# A nanobody against a DUF2007 domain-containing protein

The target was a DUF2007 domain-containing protein from Nitriliruptor sp., possibly a single domain of it, and the binder was a 126-residue nanobody.

Target sequence: MLEQPEREQQRVVVIASDQAQADLLVAALQASGIPAAATITTVRLGHEWVQGHAVSVTATDEGLALALLRDLGAPPPPSTDDDPTRR

Starting design: QVQLVESGGGSVQAGGSLRLSCAASGNTFSIVVMGWFRQAPGKEREGVAALNVRDGGTYYADSVKGRFTVSLDNAKNTVYLQMNSLKPEDTALYYCAALSSRPDDGSGKRTPSDYWGQGTQVTVSA

Predicted complex (target, then binder):
């Protein structure tokens, strides 16, 4: 496969509770033919900032990824409405 | 609740073969994905292979493609990792893992359940 030379818009589709769950969720998406990655990010939980393990896919694959994750019982993705890069 | 028990690890010379097994028991009908991960000393854990048990889709890390095959025996609730043409770089602790759909238990949690075995050692000598 030719590498993707341009940046594609990444979409977070689930926040995993730890690295082990994130790795397994990435493997699940990949087994269904959906390239995925996990990164450590900081999310707000009540009054604290805590680390979360964001699993992301390209915008093109977002719908398929969400459908697979919904079948697994995964929570909806976090809102990006307050993301300062998305005015 | 799911329990995973790995077996089949051991020592082998480079070029050899091993087959790992991971037997699942308990609430196995909810399992959607099973996979193999490995961790070598001083390295981060990495995904090796995965299988979607509903449609048979598979994934392999680039480093093992063509040498490793993941498969499932539904009658035994057992996933296998056939490892051929083993290299010293394959030396690691190998973990079986499963991702299951979460039954509604009234807790309000909506995350999938992940289950991990204790690992089985694979050692490949030059």
């Amino acid at each position: 496969m030719l590498e993707q030379p341009e940046r594609e818009q990444q979409r977070v589709v689930v926040i995993a509770s730890d690295q082990a769950q994130a790795d397994l969720l990435v493997a699940a998406l990949q087994a269904s033919g959906i390239p995925a990655a996990a990164t450590i990010t900081t999310v707000r939980l009540g009054h604290e900032w805590v680390q979360g393990h964001a699993v992301s896919v390209t915008a093109t694959d977002e719908g398929l990824a969400l459908a697979l994750l919904r079948d697994l019982g995964a929570p909806p993705p976090p809102s990006t409405d307050d993301d300062p890069t998305r005015r | 609740q799911v329990q995973l028990v790995e077996s089949g690890g051991g020592s082998v010379q480079a070029g050899g073969s091993l087959r790992l097994s991971c037997a699942a028991s308990g609430n196995t009908f909810s399992i959607v994905v099973m996979g193999w991960f490995r961790q070598a000393p001083g390295k981060e854990r990495e995904g090796v292979a995965a299988l979607n048990v509903r449609d048979g889709g598979t994934y392999y890390a680039d480093s093992v493609k063509g040498r490793f095959t993941v498969s499932l025996d539904n009658a035994k609730n057992t996933v296998y990792l056939q490892m051929n043409s083993l290299k010293p770089e394959d030396t690691a602790l190998y973990y079986c893992a499963a991702l299951s759909s979460r039954p509604d238990d009234g807790s309000g949690k909506r995350t999938p359940s992940d289950y991990w075995g204790q690992g089985t050692q694979v050692t490949v000598s030059a």

Residues are numbered sequentially along each chain, without an antibody numbering scheme. All structures and binding effects here are model predictions, and experiments might show otherwise.

The starting design lay across a largely nonpolar, helical surface. Its F37, A97, L99 and W116 gathered around the target's L24, while V33 and A50 rested on the target's A28 and A27. Binder residues V32, L99, S101 and P112 met the target's L72. Among the polar links, framework R45 formed a salt bridge with target D23, N52 of CDR2 hydrogen-bonded to target S32, and D114 of CDR3 hydrogen-bonded to target Q21 while sitting near the like-charged target D18.

Each mutant was compared with the parent sequence, meaning the best design up to that point.

## CDR2 and the start of CDR3

Predicted binding after L51->S + N52->D + R54->L + L99->H was far worse than that of the parent sequence. The binder's L99 had lain against target L24, L25 and L72, and N52 had bonded to target S32, whereas L51 and R54 had only grazed the surface. The mutant could not be placed reliably. A polar histidine among leucines was a plausible cause, though any of the swaps could have contributed.

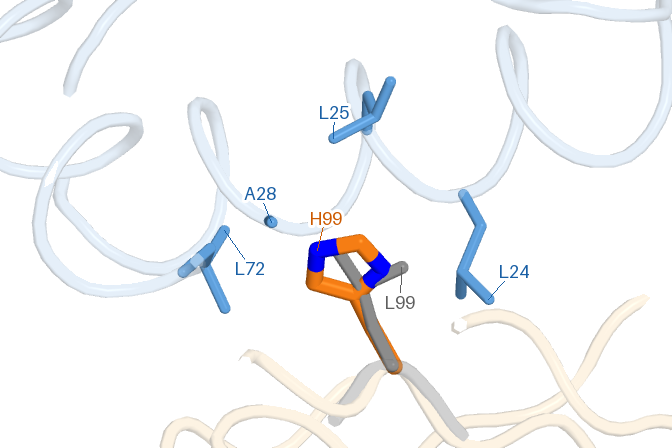
L99->H near target L24, L25, A28 and L72, with the mutant laid onto the earlier pose, the old side chain gray, the new one orange and target residues blue. Each close-up shows one of several predicted models, with close polar atoms joined by dashes; the description keeps to bonds found in a majority of the models.

R102->V was likely a wash for predicted binding. This CDR3 arginine had only brushed target L72, and valine made no lasting contact. Elsewhere, the binder's S101 gained a hydrogen bond to the backbone of target L72 and D114 lost its bond to target Q21. The position appeared to matter little, and the starting design remained the parent sequence.

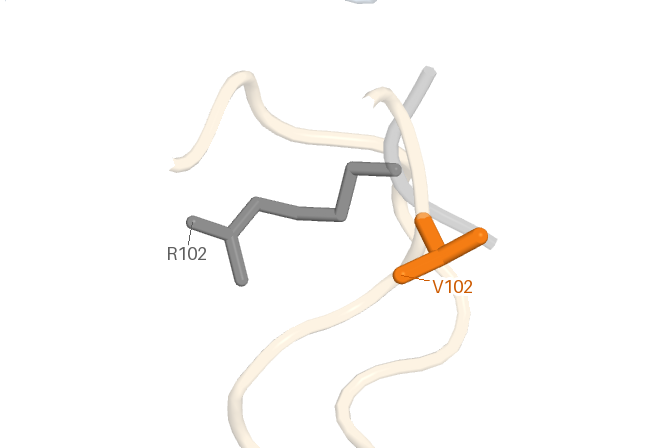
R102->V, with no target residue close enough to be drawn.

## CDR3 beside the target's Q21 and L72

The binder was next changed by V33->I + T58->L + P112->L + D114->S, and predicted binding was enhanced. I33 stayed on target A28, and L58 remained peripheral. L112 gave up proline's backbone hydrogen bond to target Q21 but covered target G73 as well as L72 and A74. Serine at 114 removed the charge near target D18, along with the side-chain bond to Q21. The binder's S101 gained a bond to the backbone of target L72, while N52 lost its bond to target S32, and R45 and A50 loosened their packing. Broader nonpolar coverage at 112 may have helped, but no swap was isolated. This mutant became the parent sequence.

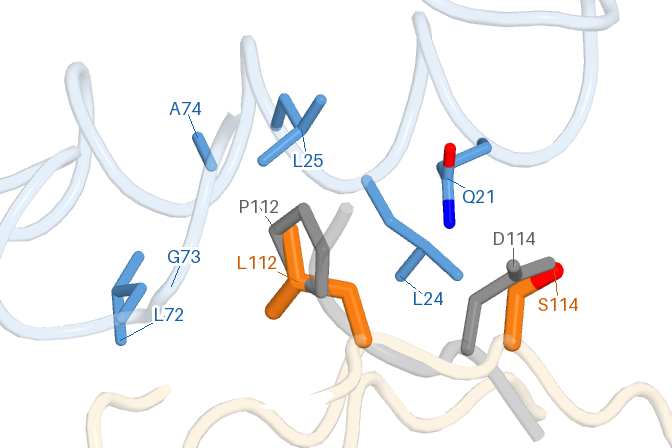
P112->L and D114->S beside target Q21, L24, L25, L72, G73 and A74.

With L112->V, predicted binding was essentially unaffected. The shorter side chain lost target G73 but held on to L72 and A74, which suggested that a small branched residue could do the job. The parent sequence kept leucine.

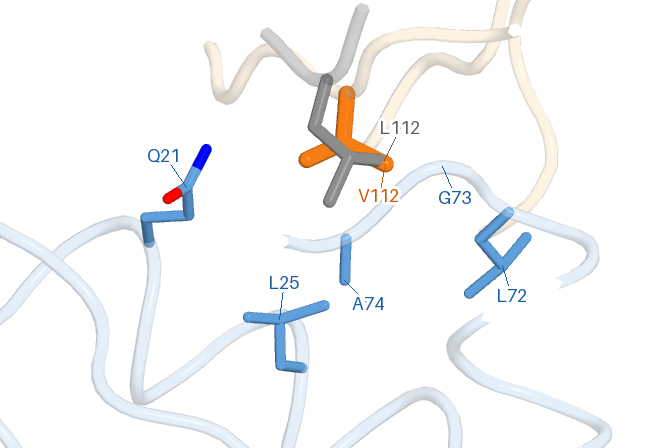
L112->V beside target Q21, L25, L72, G73 and A74.

Modelled binding after A50->Y + N52->I + A97->F + L99->I fell far below that of the parent sequence. The nanobody took up a different pose. Positions 97 and 99 had both rested on target L24, but F97 now met target L72 and I99 met target L68. In CDR2, Y50 also reached target L72, and I52 lay on target A27 and A28. Aromatic rings in place of alanines may have left too little room for the original fit.

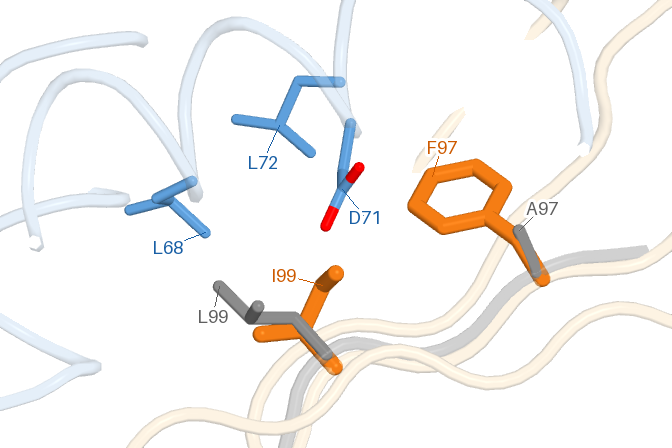
L99->I and A97->F near target L68, D71 and L72, with the old binder laid onto the new pose.

L112->I was likely neutral for predicted binding. Isoleucine retained leucine's contacts with target L72, G73 and A74 and added Q21 and L25. The wider reach brought no evident benefit, so the swap was not adopted here.

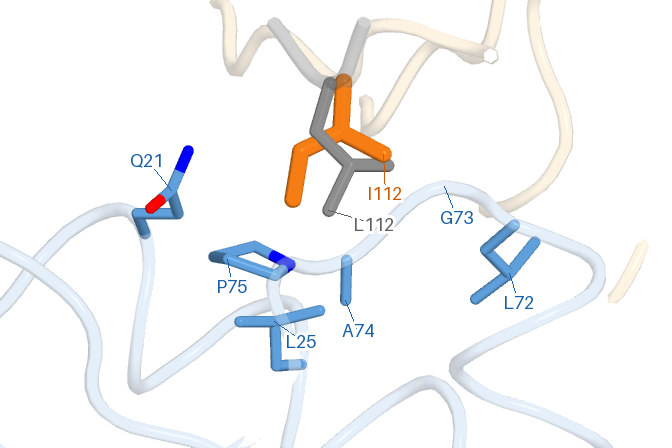
L112->I beside target Q21, L25 and L72 through P75.

Changing the binder by I33->V + A97->S + L112->M + S113->Y impaired predicted binding. Position 33 lost its hold on target A28, and M112 reached target Q21 and L25 but left L72. S97 still met target L24, now setting a hydroxyl against a nonpolar side chain, while Y113, like serine, only skimmed target Q21. The lost packing or the polar residue at 97 could have been responsible.

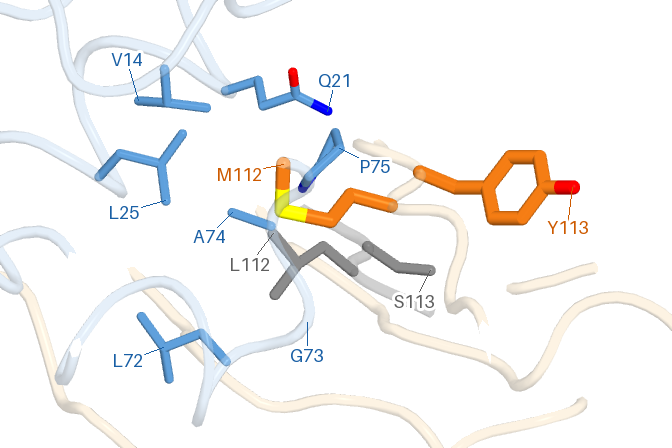
L112->M and S113->Y near target V14, Q21, L25 and L72 through P75.

With N52->H + A97->M + R110->F + L112->F, predicted binding suffered. The pose shifted, and M97 spread from target L24 onto A20 and Q21, while the binder's L99 left L24 and I33 left target A28. H52 made no stable contact, and F110 kept target G73 but lost L72. F112 gained target L25 and a backbone bond to Q21 but gave up A74. The bulkier residues may have pushed the binder off its seat.

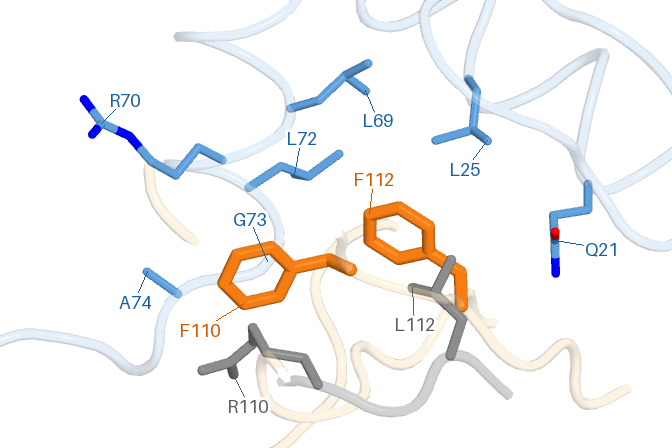
L112->F and R110->F near target Q21, L25, L69, L72, G73 and A74, with the old binder laid onto the new pose.

Computed binding after R110->L + L112->F was worse than that of the parent sequence. Position 110 moved from target L72 and G73 to L69, and F112 again traded target A74 for L25 and a backbone bond to Q21. The binder's R54 gained bonds to the backbone of target D71 and L72, while S101 lost its bond to L72. This mutant and the previous one both removed R110 and introduced F112, so the two effects could not be separated.

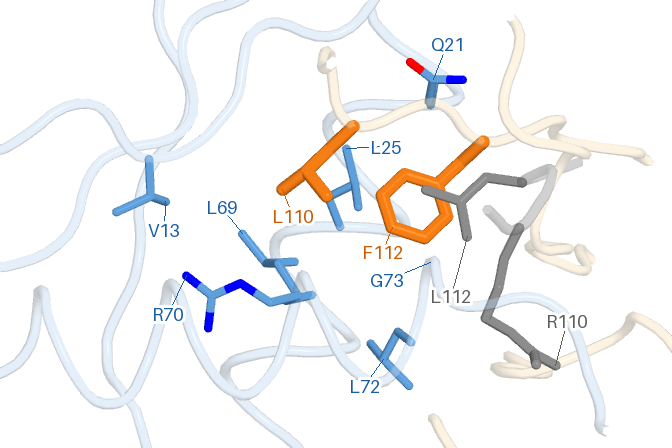
L112->F and R110->L near target Q21, L25, L69, R70, L72 and G73.

## Around the target's L24 and A28

I33->V + L99->Y was likely a severe setback for predicted binding. The replaced residues had covered target A28 and L24, and no trustworthy pose emerged without them. Valine had been compatible with the starting pose, so suspicion fell mainly on tyrosine, whose large ring may not have fitted against the helix.

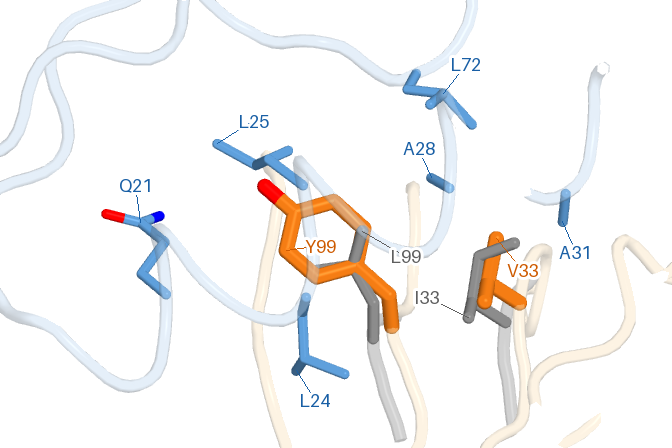
L99->Y and I33->V near target Q21, L24, L25, A28, A31 and L72.

The binder was then altered by L112->I + S114->D, and predicted binding strengthened. I112 added target L25 to its contacts with L72, G73 and A74. The restored aspartate settled against target Q21 and L24, which serine had scarcely reached. Since L112->I alone had been neutral, the gain pointed to D114, perhaps in cooperation with isoleucine. Its closer fit apparently outweighed any repulsion from target D18. Both swaps entered the parent sequence.

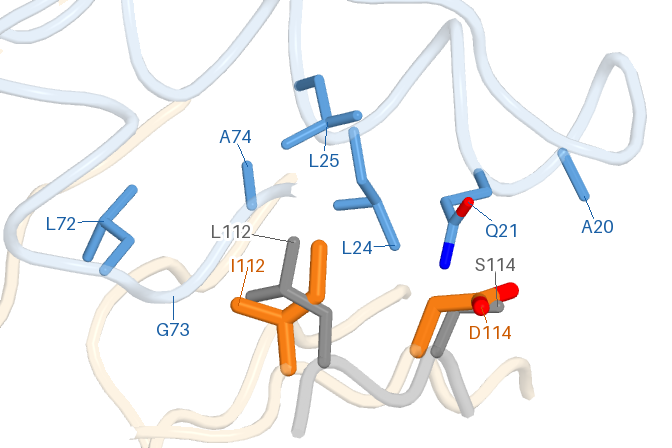
L112->I and S114->D beside target A20, Q21, L24, L25, L72, G73 and A74.

With S101->I + R110->Q + T111->V + D114->T, predicted binding suffered badly. I101 spread over target L72, G73 and A74 but lacked serine's hydrogen bond to the L72 backbone, and the binder's I112 lost L72 and G73. Q110 met target G73 instead of L72, V111 had no lasting contact, and T114 stayed on target Q21 and L24. One reading was that isoleucine at 101 both removed a polar anchor and crowded position 112.

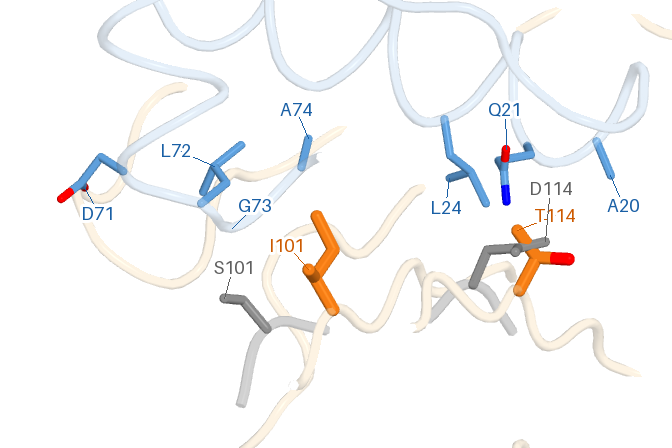
D114->T and S101->I near target A20, Q21, L24 and D71 through A74.

Predicted binding after G57->W + A97->L was much poorer than that of the parent sequence. G57 in CDR2 had lain just within reach of target A31, and A97 had sat against target L24. The mutant had no dependable pose. Both swaps added considerable bulk, and replacing glycine can also strain a loop, so either could have disrupted the fit.

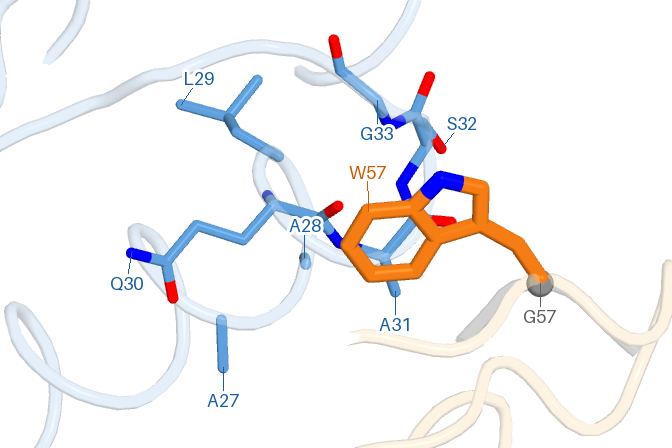
G57->W near target A27 through G33, with the mutant laid onto the earlier pose.

I33->T was likely an improvement in predicted binding. Threonine, branched like isoleucine but smaller and more polar, stayed on target A28. The binder's N52 regained its hydrogen bond to target S32 and pressed against A31, and R45 returned to target A20, although W116 lost target L24. The smaller residue may have let CDR2 settle closer to the helix. The gain belonged to this single swap, which joined the parent sequence.

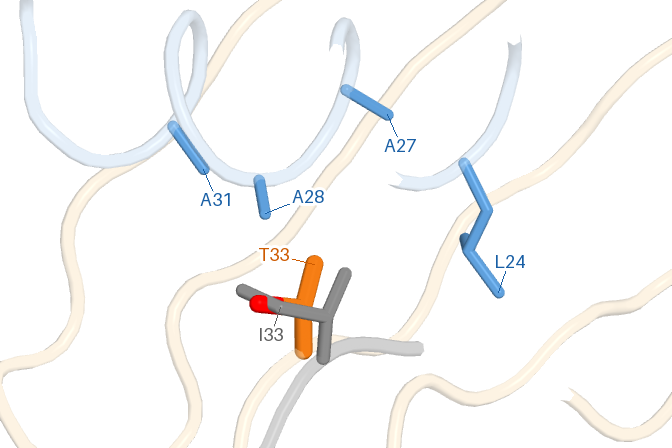
I33->T beside target L24, A27, A28 and A31.

## The rim of the interface

Changing the binder by T111->Q had no net effect on predicted binding. Both side chains only skirted target L72 and G73, consistent with an edge position that tolerated either polar residue. Threonine was retained.

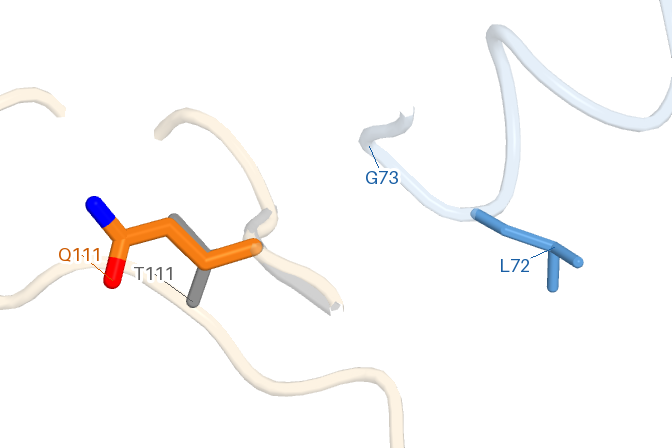
T111->Q near target L72 and G73.

With L58->V + Y59->F, predicted binding was about unchanged. Position 58 stayed marginal near target A31, and F59 rested on target Q30 as tyrosine had, suggesting that the hydroxyl was dispensable. Neither swap was carried forward.

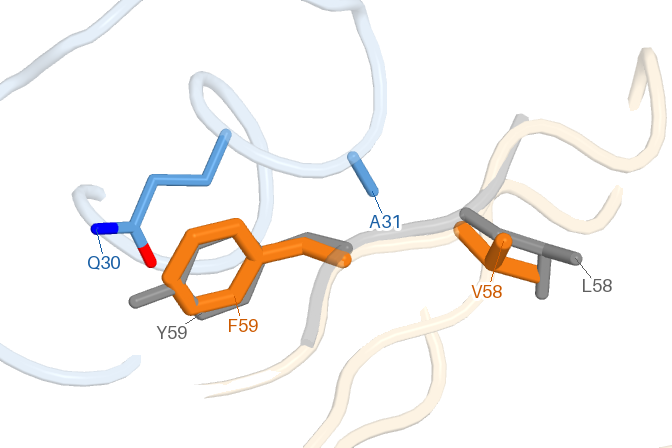
Y59->F and L58->V beside target Q30 and A31.

Modelled binding after N52->S + G57->A + R110->L + D114->E was far weaker than that of the parent sequence. The swaps altered both hydrogen-bonding partners of target S32 and Q21, the binder's N52 and D114, along with the lightly engaged G57 and R110. No credible pose was found. Serine may have been too short for its partner and glutamate too long, but the individual effects remained unknown.

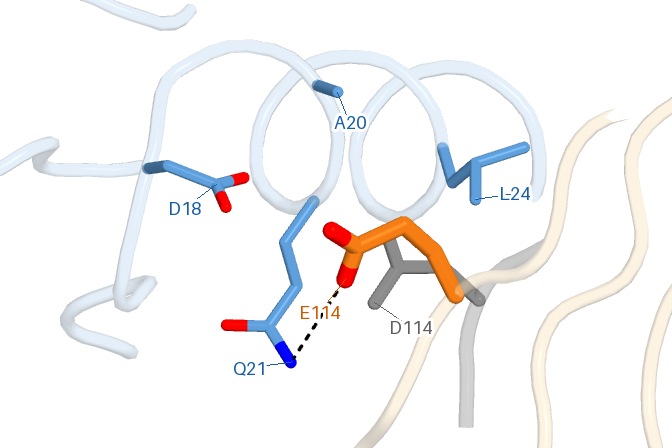
D114->E near target D18, A20, Q21 and L24.

## The interface as a whole

The best design was the parent sequence established by I33->T. It differed from the start by V33->T + T58->L + P112->I, had a confidently modelled interface, and was predicted to bind far better.

Final design: QVQLVESGGGSVQAGGSLRLSCAASGNTFSIVTMGWFRQAPGKEREGVAALNVRDGGLYYADSVKGRFTVSLDNAKNTVYLQMNSLKPEDTALYYCAALSSRPDDGSGKRTISDYWGQGTQVTVSA

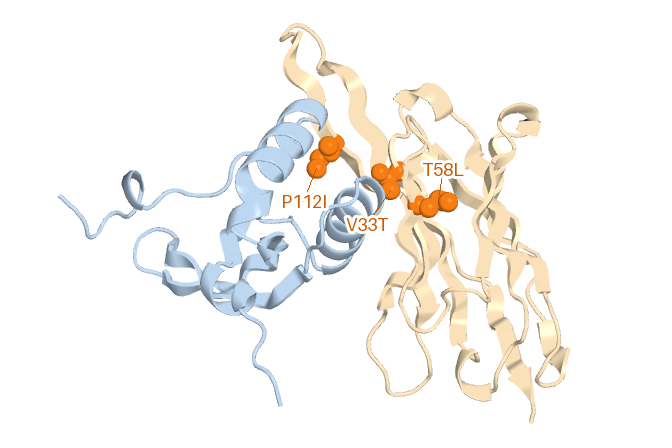
The whole final complex, with the target pale blue, the binder pale orange and side chains that differ from the start as orange spheres.

The predictions favored a close fit of modest side chains against the target's helical face. The binder's F37, A97 and L99 covered target L24, and threonine did better than isoleucine at 33, over target A28. Around target L72, the favored design kept V32 and S101 and placed a branched aliphatic residue at 112, where leucine, valine and isoleucine had performed alike.

Polar residues framed this core, with R45 paired with target D23, N52 with target S32, S101 with the backbone of target L72, and D114 with target Q21 despite the nearby D18. Binder positions 58, 59, 102 and 111 tolerated the swaps that probed them separately from the core.

The predictions argued against enlarging A97 or G57, replacing L99, N52 or R110, and placing phenylalanine at 112, although each warning came from mutants with several swaps. Overall, they favored preserving the compact nonpolar core and its polar anchors over adding bulk to reach more of the target.